Client: The target is a LysM domain-containing protein from Actinomycetota, possibly just one domain of it: MQQADATPTPEGQLTESVSVVVQPGDTLWGIASALAPESDPRALVDQLSDLAGGSQIQPGQQLVVPVHWLD

The starting nanobody, numbered sequentially along its chain, is: QVQLVESGGGLVQAGGSLRLSCGASGTDFRVLIMGWYRQASGKQRELVASITDGGSTDYADSVKGRFTISRDNAKNTVYLQMNSLKPEDTAVYYCKALVTIRGLWLWYWGQGTQVTVSS

Folding the sequences together gives this model.
């Protein structure tokens, strides 16, 4: 299965995102809390849910998170 | 957050050599895997070489015997020694690292550095 490297990406956008590799036992709440530990995770959880297509995530799934979502 | 900064790209004649460097900087992180990918114009990005924190390496078949990946764990830096360069090696070379921060596993990419090999 190919990674989405063929998707058009503006110059410099590779450094403006971080890819989370979902681990066994991860939840969107846990991921949001660890990504932005000094922020209320509720807004980021909603953003991550939209990105993932719902709240159910699987180990090995990658979530490409724009850095500007992280305070 | 972690930043990856590449250096060492440039123009070189076929048969020549270049050494790429990629340093990872940030706070409270650990680098598990570092590696190099390249993307030639009009082609998909491909793995060139990778190295784990334990020193295990992997190479694309097209570069075996010519390229050597190494890392300096004290500096969180990976190097790619590229020897016997061919015009086919012309591409933008990207550093990629798998890091851990606060229990998360995160892939980061560098900005890329151009390597051009003239015949």
């Amino acid at each position: 299965m190919q990674q989405a490297d063929a998707t058009p990406t503006p110059e410099g956008q590779l450094t403006e995102s971080v890819s989370v590799v979902v681990q066994p036992g991860d939840t969107l709440w846990g991921i949001a809390s660890a990504l932005a530990p000094e922020s209320d995770p509720r807004a980021l959880v909603d953003q991550l849910s939209d990105l993932a297509g719902g709240s159910q995530i699987q180990p090995g799934q990658q979530l490409v998170v724009p850095v500007h979502w992280l305070d | 957050q972690v930043q990856l900064v590449e250096s060492g790209g440039g123009l070189v004649q076929a048969g020549g050599s270049l050494r790429l460097s990629c340093g990872a900087s940030g706070t409270d992180f650990r680098v598990l895997i570092m590696g190099w990918y390249r993307q030639a114009s009009g082609k998909q990005r491909e793995l060139v070489a990778s190295i784990t924190d334990g020193g295990s390496t992997d190479y694309a078949d097209s570069v075996k015997g010519r390229f050597t990946i190494s890392r300096d764990n004290a500096k969180n830096t990976v190097y790619l020694q590229m020897n016997s360069l061919k015009p086919e090696d012309t591409a933008v070379y990207y550093c990629k690292a798998l890091v851990t921060i606060r229990g998360l596993w995160l892939w980061y990419w560098g900005q890329g550095t151009q390597v051009t090999v003239s015949s």

Consultant: All structures and binding outcomes here are computed predictions, not measurements.

Client: In the first round, does W105L undermine what the starting binder does well?

Consultant: No, it is predicted to build on it, and becomes the running best. In the binder's CDR3 loop, Trp105 makes a backbone hydrogen bond with target Val21 and packs against Gln23. Leucine keeps both and adds packing on Val21. The pose shifts, and binder Gly103 gains a backbone hydrogen bond to Gln23, so the smaller side chain may let the loop settle closer.

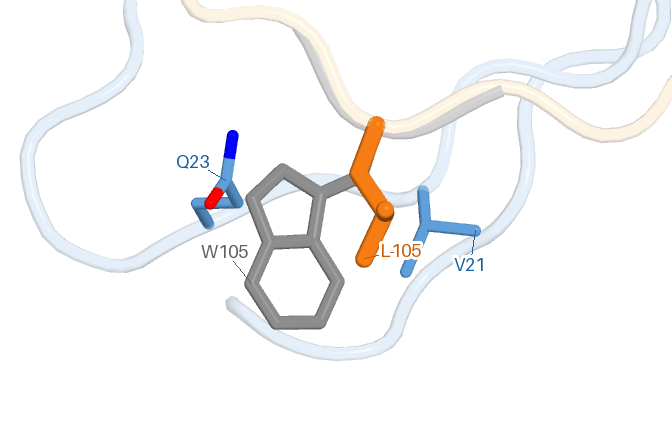
W105L beside target Val21 and Gln23, with the old side chain gray, the new one orange and target residues blue. Only one of the repeated predictions is pictured each time, with dashes for its possible hydrogen bonds; a bond that most other predictions lack is treated as absent in the text.

Client: What would you expect L106Y to do to binding strength?

Consultant: Probably weaken it greatly, so Leu106 stays. This CDR3 leucine rests on Val18 and Val20 in a target strand. With tyrosine, no reliable pose emerges, perhaps because a rigid ring with a polar tip fits those valines poorly.

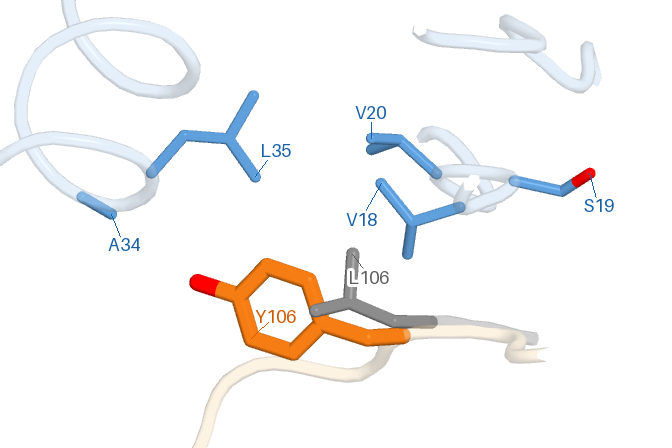
L106Y overlaid on the earlier pose, near target Val18, Val20 and Leu35.

Client: Is the R102I version a better binder than the running best?

Consultant: No, it is predicted to be far poorer, with no dependable placement. Arg102 in CDR3 hydrogen bonds to the backbone of target Ala34 and lies against Pro37. Isoleucine's shorter side chain cannot donate that bond, which may explain the loss.

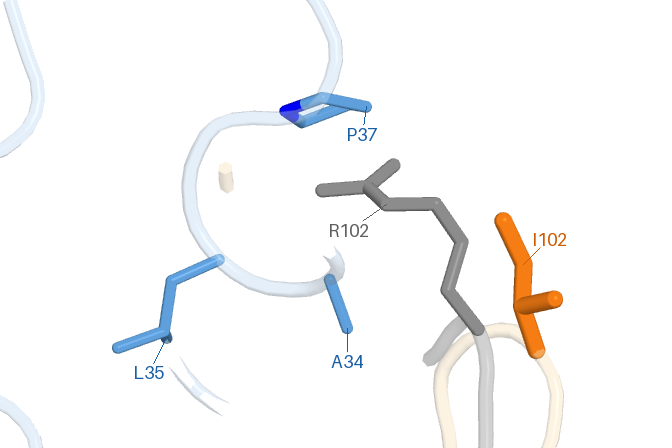
R102I overlaid on the earlier pose, near target Ala34 and Pro37.

Client: Describe the effect of D28T with T100R on predicted affinity.

Consultant: It falls sharply, and the pose becomes uncertain. Neither binder residue, Asp28 in CDR1 or Thr100 in CDR3, has a steady target contact, so lost contacts don't explain this. Neither change can be singled out, and both are dropped.

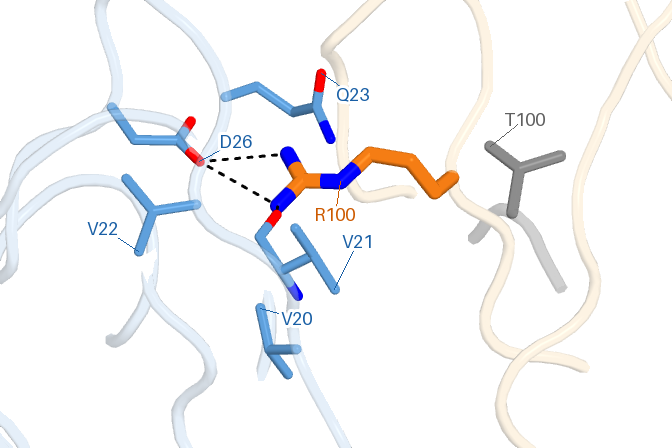
T100R near target Val21, Gln23 and Asp26.

Client: Does L104R undermine the running best?

Consultant: Yes, severely, as modelled: no convincing complex forms. Leu104 in CDR3 packs against Ile31, Ala34 and Leu35 on a target helix. Burying arginine's charge against that nonpolar patch is probably costly.

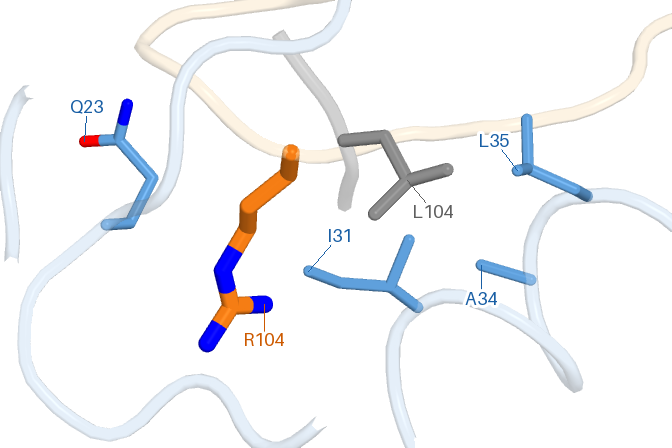
L104R near target Ile31, Ala34 and Leu35.

Client: What should L106F do to binding?

Consultant: Probably weaken it a great deal. Leucine's fit against target Val18 and Val20 again gives way to an uncertain pose. Phenylalanine lacks tyrosine's hydroxyl, so the ring's bulk or shape looks like the shared problem.

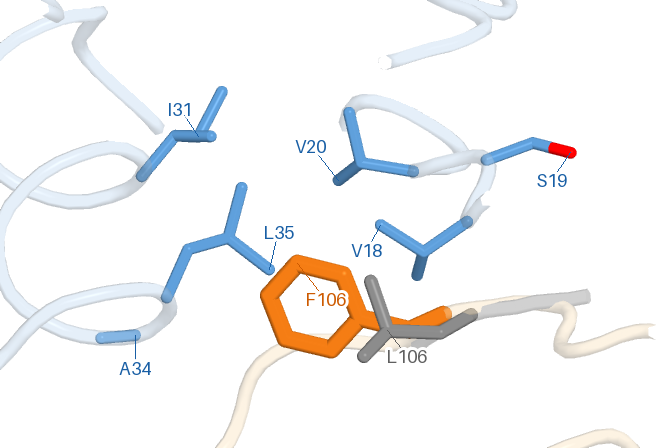
L106F near target Val18, Val20 and Leu35.

Client: Would L105S make a better binder?

Consultant: No, a much poorer one is predicted, without a settled pose. Serine could in principle keep the backbone bond to target Val21, but offers little to replace leucine's packing on Val21 and Gln23. That packing may help hold the bond in place.

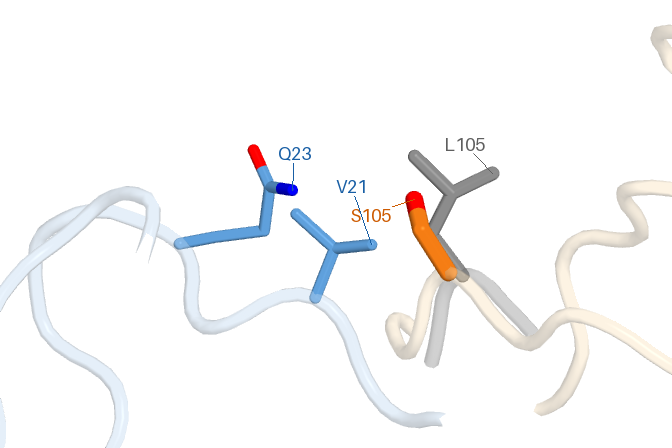
L105S beside target Val21 and Gln23.

Client: How does predicted affinity respond to L106A?

Consultant: It drops steeply, leaving no trustworthy pose. Alanine probably cannot reach target Val18 and Val20 as leucine does. Along with the aromatic results, this suggests a narrow size window.

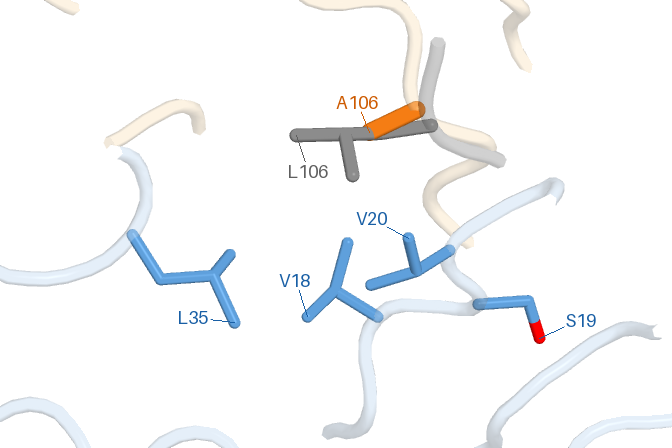
L106A overlaid on the earlier pose, near target Val18 and Val20.

Client: Do L106Q and Y108V together undermine the running best?

Consultant: Yes, heavily, with no clear placement predicted. Binder Leu106 and Tyr108, both in CDR3, share target Val18, and Leu106 also covers Val20. Glutamine brings polarity to that greasy surface while valine shortens the other contact. Either or both could be responsible.

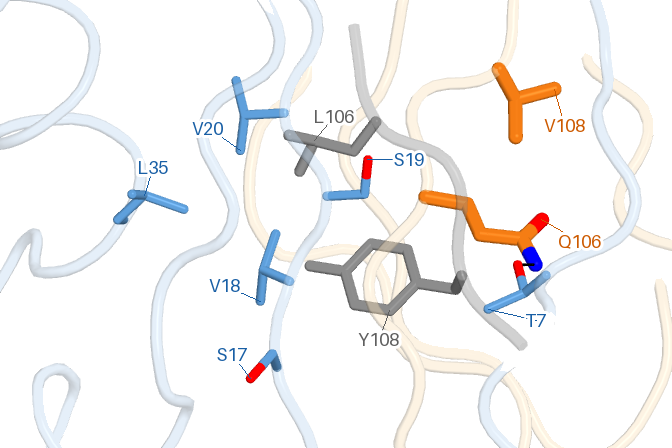
L106Q and Y108V near target Val18, Ser19 and Val20.

Client: What do you expect from G103S?

Consultant: Probably much weaker binding, as the pose is no longer well defined. Gly103 in CDR3 bonds to target Gln23 through its backbone. Serine has the same backbone atoms, so the loop may need a bend that glycine adopts more easily.

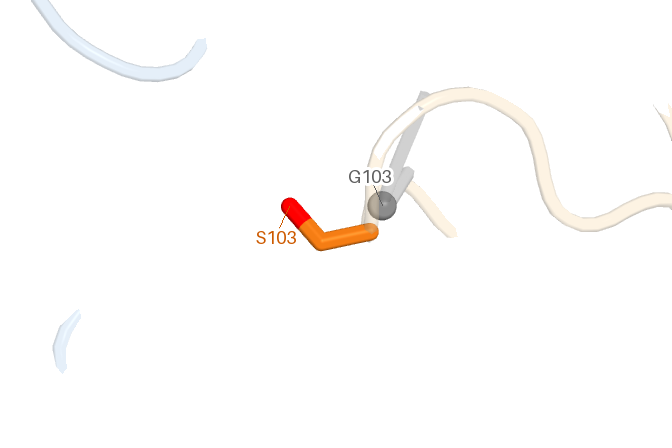
G103S, with no target residue near enough to be drawn.

Client: Is the L106I version a better binder than the running best?

Consultant: Yes, it is predicted to be better, and becomes the running best. Isoleucine packs on target Val18 and Val20 just as leucine does, in a shifted pose. The contacts alone don't explain the gain. Its branching near the backbone favors extended chains, which may suit a segment whose neighbors, binder Leu105 and Trp107, pair with target Val21 and Ser19.

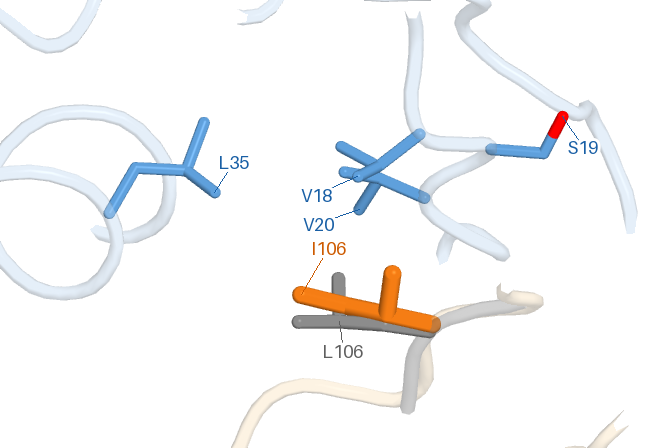
L106I near target Val18, Ser19 and Val20.

Client: Describe what R102N with L104M does to predicted affinity.

Consultant: It falls a long way, and no reliable pose remains. Asparagine may be too short to reproduce Arg102's contacts with target Ala34 and Pro37. Methionine is nonpolar but more flexible than the leucine on Ile31, Ala34 and Leu35. Their separate effects are unknown.

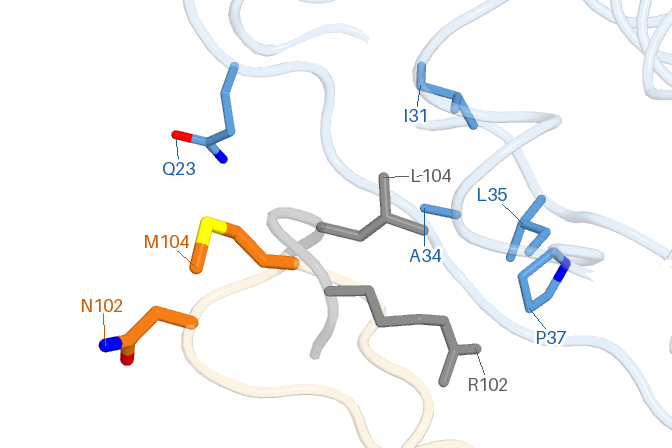
R102N and L104M near target Ile31, Ala34, Leu35 and Pro37.

Client: Does R102G undermine the running best?

Consultant: Yes, badly, with no firm placement predicted. Glycine removes the side chain that bonds to target Ala34 and packs on Pro37. Every replacement so far is shorter than arginine, so reach may matter along with hydrogen bonding.

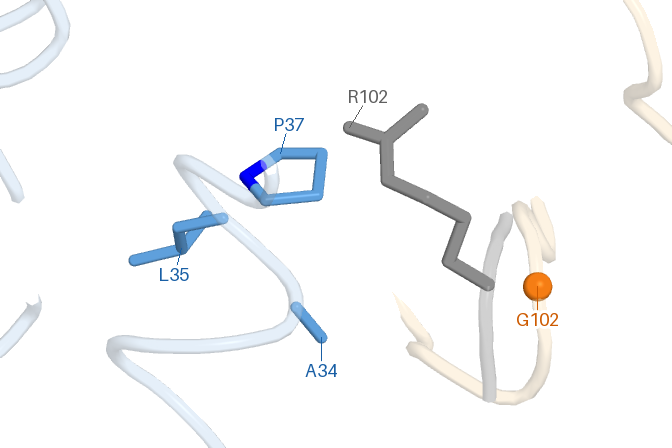
R102G overlaid on the earlier pose, near target Ala34 and Pro37.

Client: What would L98A do to binding strength, if anything?

Consultant: Probably reduce it greatly, leaving the pose unresolved. Leu98 in CDR3 only grazes target Val21, which hardly accounts for so large a loss. It may instead support the loop's own shape.

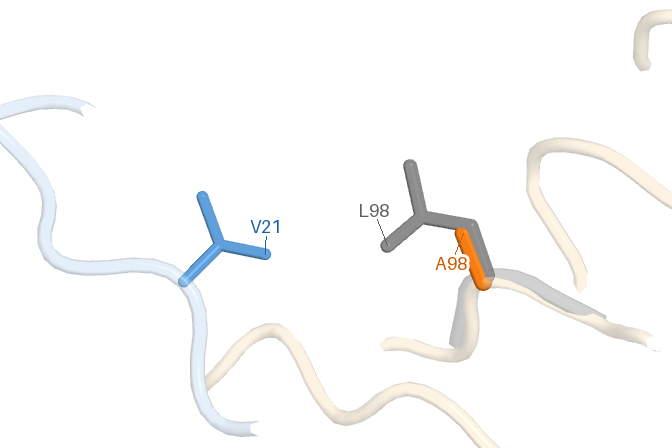
L98A overlaid on the earlier pose, near target Val21.

Client: Does L104I give a better binder?

Consultant: No, the prediction is far poorer, with no convincing pose, so Leu104 stays. Isoleucine matches leucine in size and greasiness but branches earlier. In this loop, that may disturb the fit against target Ile31, Ala34 and Leu35.

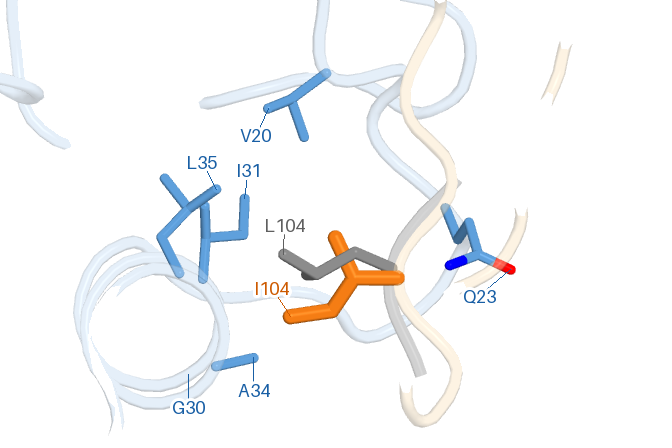
L104I overlaid on the earlier pose, near target Ile31, Ala34 and Leu35.

Client: Where does L105I leave predicted affinity?

Consultant: It holds about steady, and the running best keeps Leu105. Isoleucine preserves the backbone bond to target Val21 and the packing on Val21 and Gln23, so this position appears to accept either branching pattern.

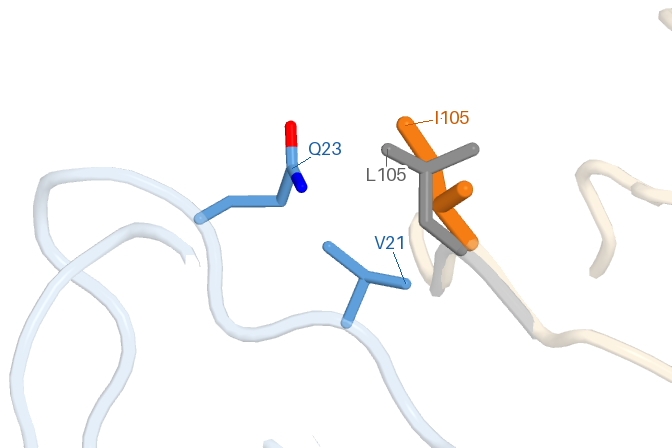
L105I beside target Val21 and Gln23.

Client: Do I101L and L104I together undermine the running best?

Consultant: No, they are predicted to improve on it, and both are carried forward. In CDR3, Ile101 has no steady contact, whereas Leu101 brushes target Ala34. Ile104 keeps Ile31 and Ala34 but loses Leu35. As the pose shifts, binder Arg102 gains packing on Ala34 and Ile106 loses Val20.

Since L104I alone fares so poorly, Leu101 seems to let the loop accommodate it. I101L is untested alone, so the gain belongs to the pair.

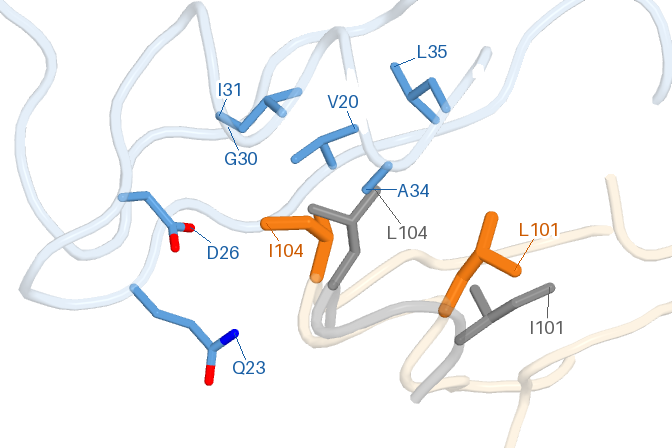
I101L and L104I near target Ile31, Ala34 and Leu35.

Client: What would you expect of T100R with L105W?

Consultant: Probably far weaker binding, with no dependable pose. Binder Thr100 has no steady contact to lose, while Leu105 bonds to target Val21 and packs on Val21 and Gln23. Both replacements add bulk, but this round cannot separate them.

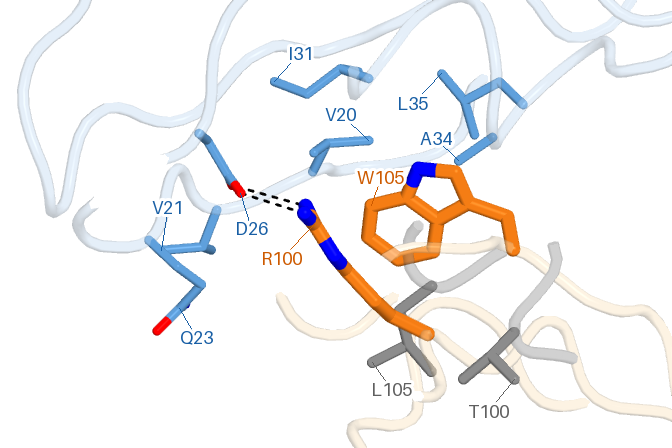
T100R and L105W near target Val21, Gln23 and Asp26.

Client: Is L105W alone better than the running best?

Consultant: No, it is predicted to be much poorer, so this change suffices to lose the pose even without T100R. Tryptophan holds the Val21 bond and Gln23 contact in the starting design, but the altered loop may no longer have room for it where leucine sits.

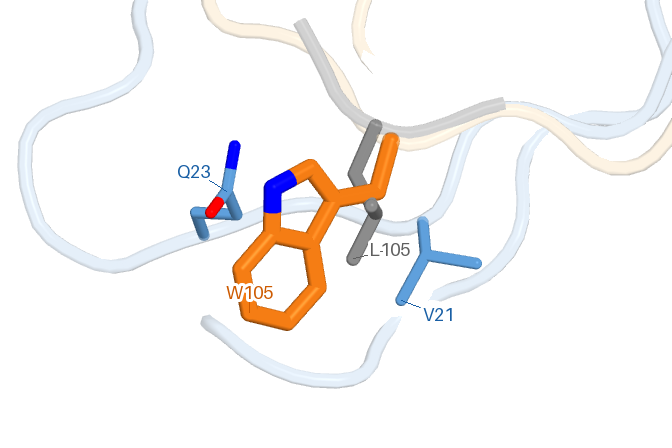
L105W overlaid on the earlier pose, near target Val21 and Gln23.

Client: Which design is best overall?

Consultant: The one carrying I101L, L104I, W105L and L106I, predicted to bind far better than the start, with a confidently modelled interface: QVQLVESGGGLVQAGGSLRLSCGASGTDFRVLIMGWYRQASGKQRELVASITDGGSTDYADSVKGRFTISRDNAKNTVYLQMNSLKPEDTAVYYCKALVTLRGILIWYWGQGTQVTVSS

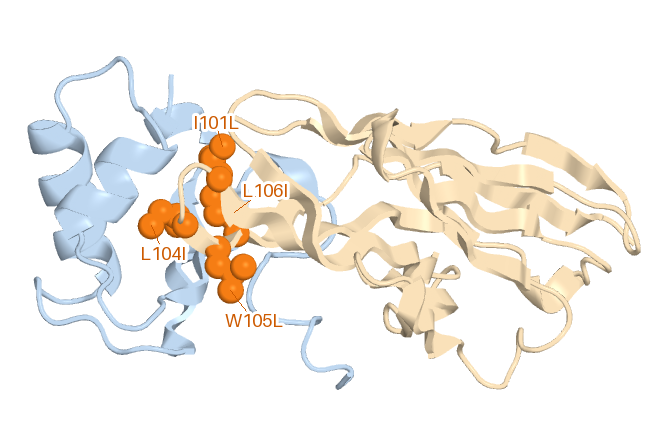
The final complex, with the target pale blue, the binder pale orange and side chains that differ from the start as orange spheres.

Client: What does this target want from a binder?

Consultant: The predictions favor a CDR3 that runs along the target's strand and reaches onto its helix. Binder Leu105 and Trp107 pair backbone to backbone with target Val21 and Ser19, while Ile106 and Tyr108 cover Val18. Medium, branched, nonpolar side chains do best: leucine or isoleucine at 105, isoleucine at 106, and Ile104 against target Ile31 and Ala34, provided Leu101 accompanies it. The predictions also favor keeping Arg102 for target Ala34 and Pro37, Gly103 for Gln23, and Leu98, perhaps for loop support.

Around this core, binder Arg45, Tyr94 and Trp109 pack on target Leu14, Gln39 hydrogen bonds to Glu11, and Lys96 forms a salt bridge with Asp5, though no round tests those positions.

The predictions disfavor aromatics or alanine at 106, serine or a return to tryptophan at 105, arginine at 104, and shorter side chains at 102. Even a swap between leucine and isoleucine can depend on the rest of the loop.